A glutamate sits on a strand at the heart of this site on ribosomal protein bL17 from Moorella thermoacetica, offering a binder both backbone hydrogen bonds and a charged side chain. The binder here is a nanobody.

Target sequence: MAYRKLGRLAGHRKMMLRNIVTSLLKHGKIETTELRAKELKSLAEKMITLGKRGDLHSRRQALAYLLDEDVVTKLFKEIGPRYADKNGGYTRIVKTGFRQGDGAPMVLIELV

Starting nanobody: EVQLLESGGGEVQPGGSLRLSCAASGSTISLYAMSWYRQAPGKQREWVSTILTSGSTQYAESVKGRFTISRDNAKNTLYLQMSSLRAEDTAVYYCARHTGDVIIIGSDADYWGQGTLVTVKP

A model of the two together, with the target as the first chain:
Amino acid sequence: MAYRKLGRLAGHRKMMLRNIVTSLLKHGKIETTELRAKELKSLAEKMITLGKRGDLHSRRQALAYLLDEDVVTKLFKEIGPRYADKNGGYTRIVKTGFRQGDGAPMVLIELV
Amino acid sequence: EVQLLESGGGEVQPGGSLRLSCAASGSTISLYAMSWYRQAPGKQREWVSTILTSGSTQYAESVKGRFTISRDNAKNTLYLQMSSLRAEDTAVYYCARHTGDVIIIGSDADYWGQGTLVTVKP
Repeated sequence: MAYRKLGRLAGHRKMMLRNIVTSLLKHGKIETTELRAKELKSLAEKMITLGKRGDLHSRRQALAYLLDEDVVTKLFKEIGPRYADKNGGYTRIVKTGFRQGDGAPMVLIELV
Repeated sequence: EVQLLESGGGEVQPGGSLRLSCAASGSTISLYAMSWYRQAPGKQREWVSTILTSGSTQYAESVKGRFTISRDNAKNTLYLQMSSLRAEDTAVYYCARHTGDVIIIGSDADYWGQGTLVTVKP
């Protein structure tokens, strides 16, 4: 029971992160916990690096990860070119305070 | 059962002000991100503003500097103070509550009120 539940939780966590990265690229700004935002920053910036390269191999990698083909199109057509002259630092994390119910440190993560 | 009830709509002259209220029941609004949306006749519903659980606020560019979102936790009520109103602000305004650990700014919400009409006459 517990072993199978942990395996399902790992698969759900991977899918949850893929969904959130897709949403961040689509909407540009998300509030979540500080811990989750740090994970998202790394993953989102890897995707943006693919959009900057712009080649077919990079597009295939993005299609395999992101859950919305229109977001992949946006990544390669708009987002990647936006950062052509930057090497990293495509997202910013800004502290917003603490969540009322449990005191979790909350942040906004946004495309710069 | 979560219920959101908007009020404070009405007719106003351009440049005027209104304050919208949203009384909530069945839910403590300070524990959730809360938003205002609006829908003009024949148009898609658009996001207006969000107040996050931390109290931090976000605004659509079209209303920034003119609208202020706030809440009174003791009254369990969300507010939208609107000033410098323009004809394009005419719409039905909806109060909404978000759910979950991740709030996508400008995305749809999970619970909705019935709406209150704001008309800015030319």

None of these nanobodies has been made or assayed; every structure and outcome is computed. Numbering runs sequentially along each chain, not by an antibody scheme.

That glutamate is the target's Glu31. The binder's CDR3 pairs with its strand, while CDR2 rests against the target's Glu31, Thr96, Gly97 and Leu108. Each mutant is built on and compared with the working design, the best so far.

## Mutant 1: T53S+V102Y

T53S+V102Y gives a large predicted loss. Beforehand, Thr53 in CDR2 only grazes the target, while Val102 in CDR3 nestles against target Ile20, Ile30 and Arg36. The mutant has no reliable bound model. Tyrosine may be too bulky for valine's niche, but either substitution could be responsible.

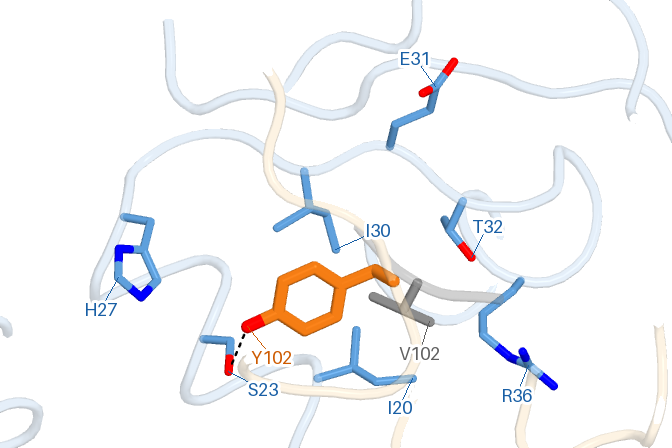
V102Y, with the old side chain gray, the new one orange and target residues, including Ile20, Ile30 and Arg36, blue. In every panel, a dashed line is a polar contact in that particular model; only those that persist from model to model count as bonds in the text.

## Mutant 2: T53D

T53D alone also brings a large predicted loss. The binder's Thr53 lies at the fringe of target Glu31, Arg99 and Gln100. The mutant cannot be placed with confidence, but a carboxylate so near the glutamate would plausibly be repelled.

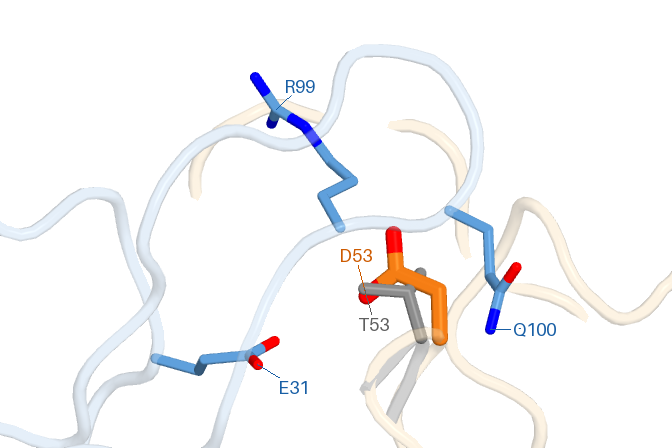
T53D laid onto the earlier pose, beside target Glu31, Arg99 and Gln100.

## Mutant 3: I103V+I104V

I103V+I104V yields a predicted gain and becomes the working design. In CDR3, position 103 keeps its main-chain hydrogen bond to target Glu31, and position 104 still rests on target Ser23, His27 and Ile30. Valine retains isoleucine's strand-friendly branching with one carbon fewer. The unchanged contacts do not explain the gain.

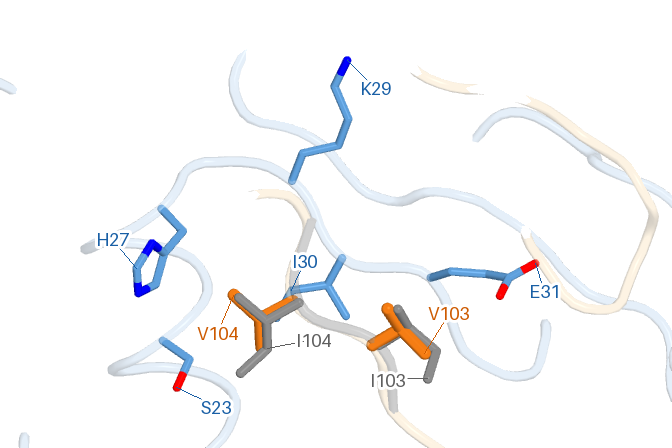
I103V+I104V with target Ser23, His27, Lys29, Ile30 and Glu31.

## Mutant 4: L31T+T53W

A large predicted loss follows L31T+T53W. Leu31 in CDR1 had leaned on target Gln100, and binder Thr53 had brushed target Glu31 and Arg99. No convincing complex remains. Tryptophan may crowd this corner, although shortening the leucine could also matter.

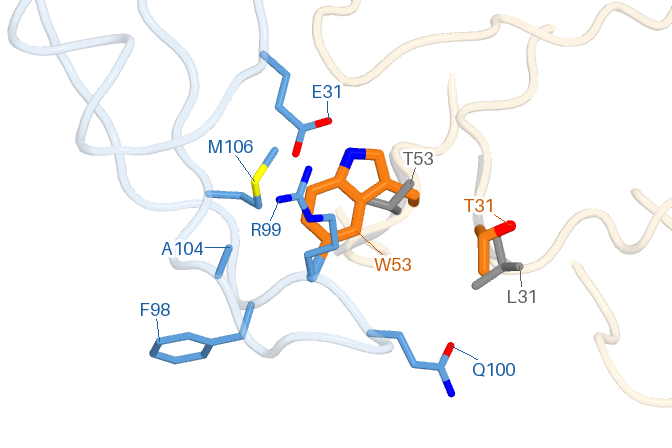
L31T+T53W near target Glu31, Arg99, Gln100 and Met106.

## Mutant 5: S107T

S107T adds just a methyl group, yet the predicted loss is large. Ser107 in CDR3 sits against target His27, and with threonine the binder's placement becomes uncertain. Perhaps the loop has no room for a branched residue here.

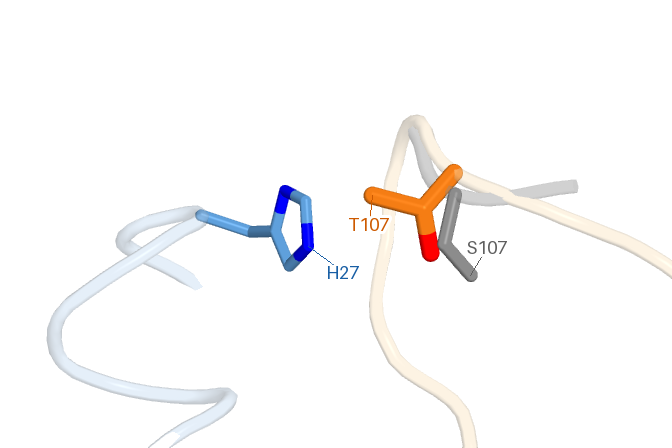
S107T beside target His27.

## Mutant 6: L52F+Q58A

For L52F+Q58A, the result is a large predicted loss. In CDR2, Leu52 had covered target Glu31 and Leu108, and Gln58 had hydrogen-bonded to target Lys29. Alanine cannot make that bond and phenylalanine needs more space, but the effects are not separated, and the new contacts are uncertain.

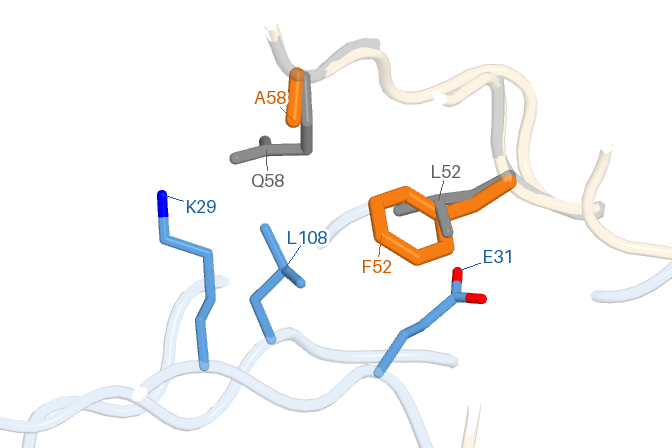
L52F+Q58A laid onto the earlier pose, with target Lys29, Glu31 and Leu108.

## Mutant 7: S30T+S54F

S30T+S54F registers a predicted loss. Ser30 in CDR1 had hydrogen-bonded to target Gln100. Ser54 in CDR2 had lain against target Thr96 and Gly97, bonding to the former's backbone. The mutant lacks a dependable pose. A phenyl ring seems ill suited to such a close polar approach, though its effect is not isolated.

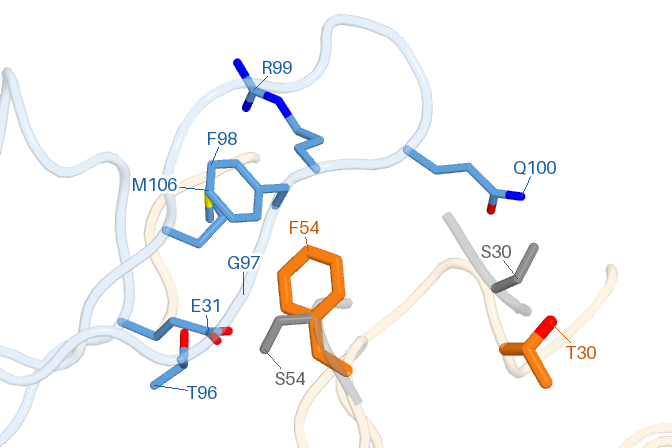
S30T+S54F near target Thr96, Gly97 and Gln100.

## Mutant 8: A33G

A33G produces a predicted gain and is carried forward. Neither alanine nor glycine at this CDR1 position makes steady contact with the target. The difference appears in CDR2, where Thr53 gains backbone and side-chain hydrogen bonds to target Glu31, and Ser54 adds one from its backbone. Removing the methyl group may let the neighbouring loop settle around the glutamate.

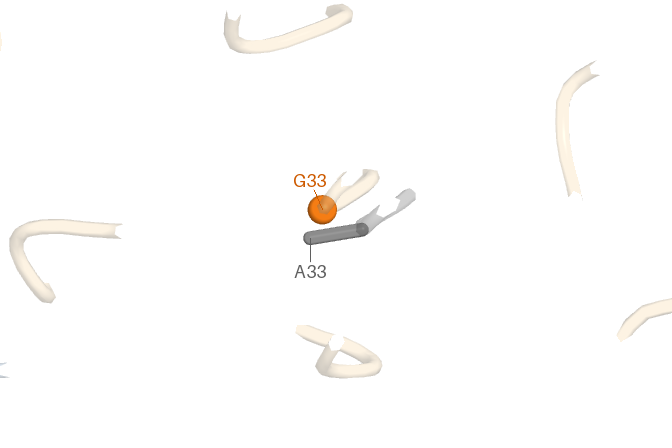
A33G, with no target residue close enough to be drawn.

## Mutant 9: S54I+V103Y

With S54I+V103Y comes a large predicted loss. Binder Ser54 now hydrogen-bonds to both Glu31 and Thr96 of the target, and binder Val103 pairs with that glutamate's backbone. The mutant gives no trustworthy complex. Losing the serine hydroxyl may hurt, as may tyrosine's bulk.

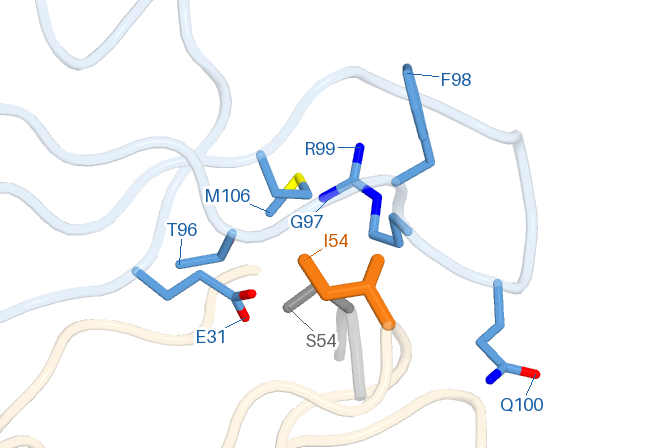
S54I laid onto the earlier pose, among target Glu31, Thr96, Gly97 and Met106.

## Mutant 10: D101Y+I105Y

D101Y+I105Y suffers a large predicted loss. In the working design's CDR3, Asp101 forms a salt bridge with target Arg36, and Ile105 meets target Lys29 through both backbone pairing and packing. Two tyrosines remove the charge and add bulk, either of which could explain why no clear binding mode emerges.

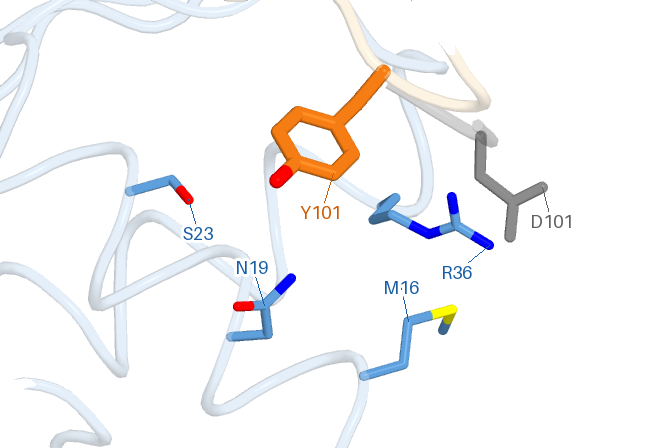
D101Y laid onto the earlier pose, near target Met16, Asn19, Ser23 and Arg36.

## Mutant 11: V102I+I105V

V102I+I105V leaves the prediction essentially unchanged and is not kept. Binder Ile102 retains valine's contacts with target Ile20 and Thr32 and also reaches Arg36. Binder Val105 holds target Lys29 as isoleucine did. Both positions appear to tolerate exchanges between these similar side chains.

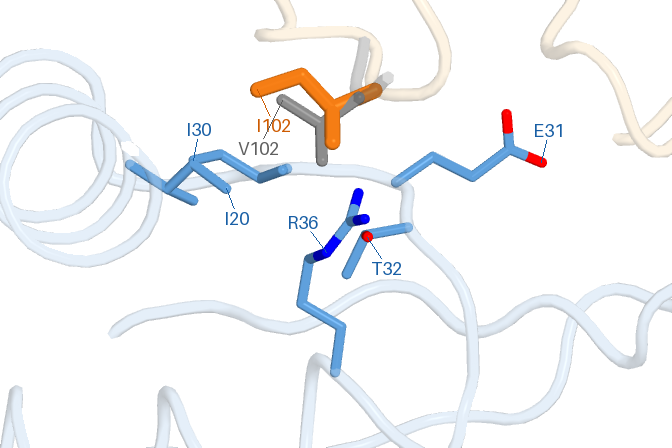
V102I with target Ile20, Thr32 and Arg36.

## Mutant 12: D101N+I105S

D101N+I105S leads to a large predicted loss. Asparagine preserves aspartate's shape but cannot form the salt bridge to target Arg36. Serine offers less surface to target Lys29 and favors strands less than isoleucine does. With no reliable pose, either explanation remains open.

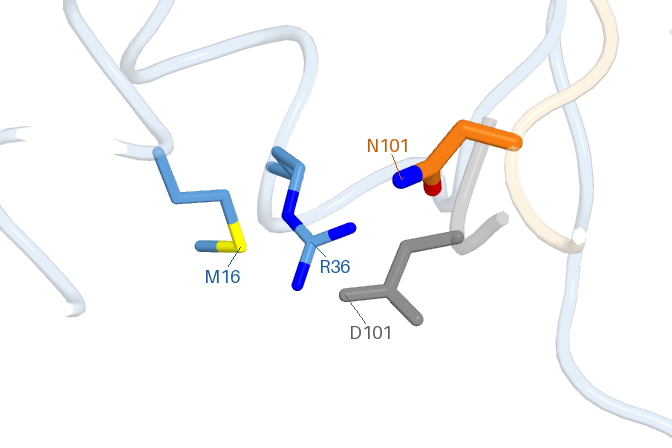
D101N laid onto the earlier pose, near target Met16 and Arg36.

## Mutant 13: T53S

On its own, T53S shows a predicted loss. Binder Thr53 had hydrogen-bonded to target Glu31 and the Gln100 backbone while resting on Arg99. Serine merely skims the latter two. Nearby, binder Ser54 loses its bonds to target Glu31, and binder Leu52 leaves target Leu108. Since serine keeps the hydroxyl, threonine's methyl group probably helps position the loop.

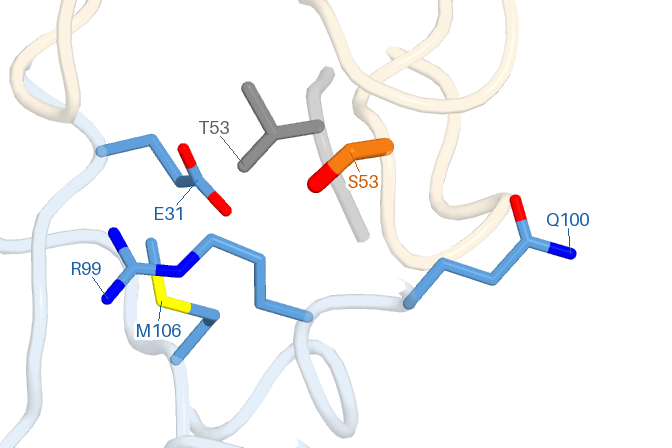
T53S with target Glu31, Arg99, Gln100 and Met106.

## Mutant 14: S54D

The predicted loss from S54D is large. Binder Ser54 can donate hydrogen bonds to target Glu31 and the Thr96 backbone. An aspartate side chain cannot, and its charge likely repels the glutamate, although the mutant's own contacts are unresolved.

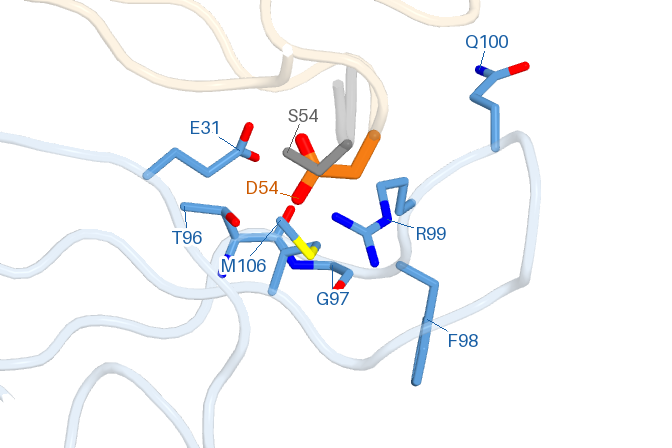
S54D laid onto the earlier pose, beside target Glu31, Thr96 and Gly97.

## Mutant 15: V102I

V102I alone is predicted to be about neutral, so valine stays. Isoleucine keeps the contact with target Ile20 and trades target Thr32 for Arg36, apparently an even exchange.

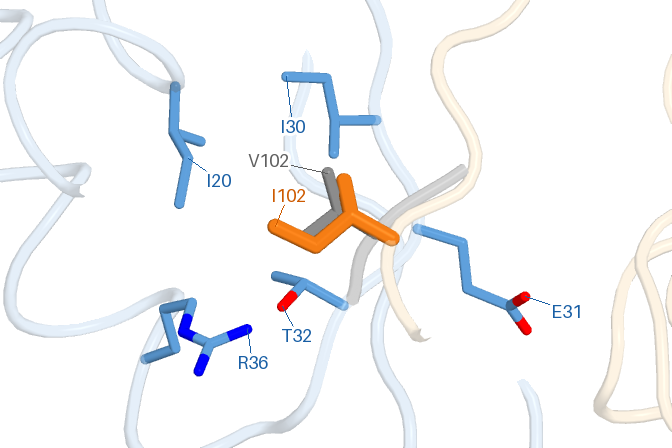
V102I among target Ile20, Ile30, Thr32 and Arg36.

## Mutant 16: S54T+S107G

S54T+S107G earns a predicted gain, and both substitutions enter the working design. Binder Thr54 gives up serine's hydrogen bonds but adds target Phe98 to its packing against Thr96, Gly97 and Met106. Binder Gly107 hardly reaches target His27, yet the backbone of adjacent Gly106 now bonds to that histidine.

Elsewhere, framework Arg71 gains a hydrogen bond to target Gln100 and binder Thr53 presses against target Glu31, while binder Ser56 and Gln58 lose contact with target Thr96 and Leu108, respectively. Broader packing and a more pliable CDR3 may both help, but neither substitution is tested alone.

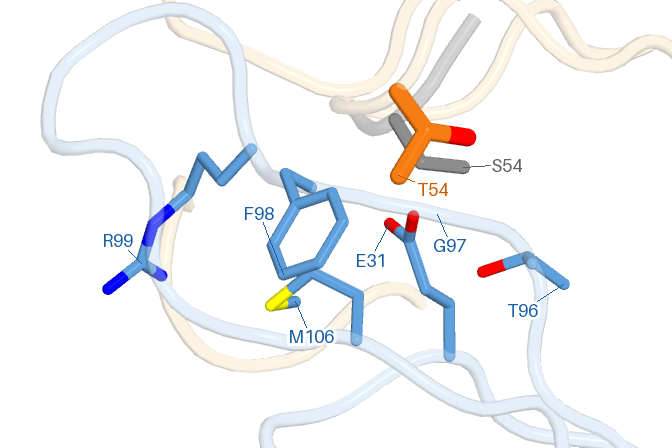
S54T with target Thr96, Gly97, Phe98 and Met106.

## Mutant 17: Q58K+V103R

Q58K+V103R incurs a large predicted loss. Binder Gln58 had hydrogen-bonded to target Lys29, so lysine would bring like charges together. Arginine might also disturb the pairing of binder position 103 with target Glu31. The complex is too uncertain to distinguish these possibilities.

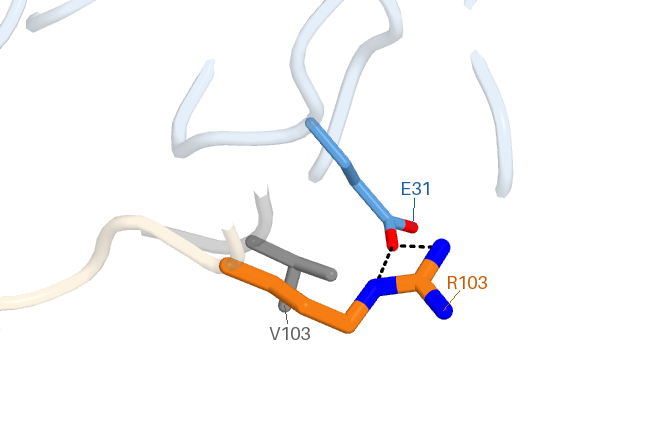
V103R beside target Glu31.

## Mutant 18: Q58V

Q58V makes little predicted difference and is not adopted. Valine loses the hydrogen bond to target Lys29 and only brushes target Leu108, while binder Ser56 gains a bond to the target's Thr96 backbone. The glutamine's bond therefore looks dispensable.

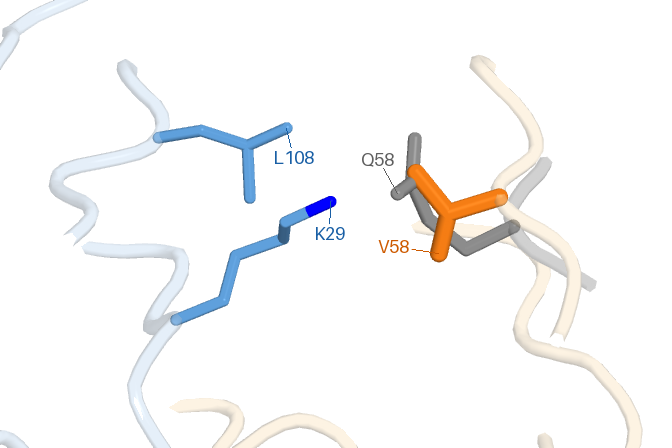
Q58V with target Lys29 and Leu108.

## What the target asks of a binder

The best design overall is mutant 16, carrying A33G+S54T+I103V+I104V+S107G. It shows a large predicted gain over the start and has a confidently modelled interface.

Final sequence: EVQLLESGGGEVQPGGSLRLSCAASGSTISLYGMSWYRQAPGKQREWVSTILTTGSTQYAESVKGRFTISRDNAKNTLYLQMSSLRAEDTAVYYCARHTGDVVVIGGDADYWGQGTLVTVKP

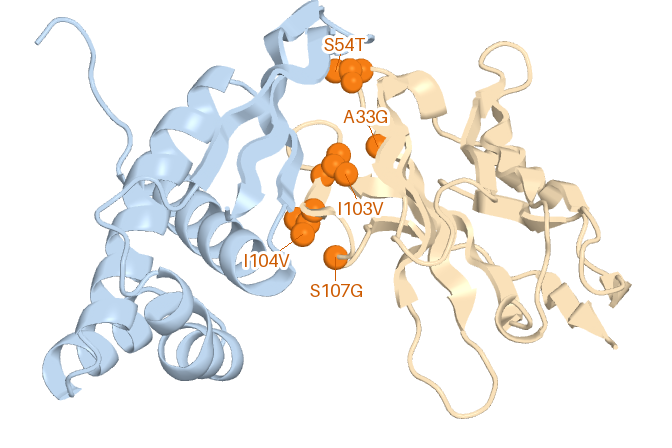
The final complex, with the target pale blue, the binder pale orange and side chains that differ from the start as orange spheres.

The predictions favor a CDR3 that pairs with the target's strand, joining the backbones of binder Val103 and Ile105 to target Glu31 and Lys29. Branched aliphatic side chains suit binder positions 102 to 105, with valine preferred for the 103 and 104 pair. Binder Asp101 seems worth keeping for its salt bridge, which goes to target Arg99 in the final model and Arg36 in an earlier one.

In CDR2, they favor Leu52 for packing, threonine at 53 to engage target Glu31, Arg99 and Gln100, and a small hydroxyl-bearing residue at 54. Binder position 58 accepts glutamine or valine. Glycine is favored at binder position 33 and, together with Thr54, at 107.

They disfavor acidic residues at binder positions 53 and 54, serine at 53 and threonine at 107. Every mutant introducing an aromatic or positively charged side chain also shows a predicted loss, although each carries two substitutions, so that warning is less specific.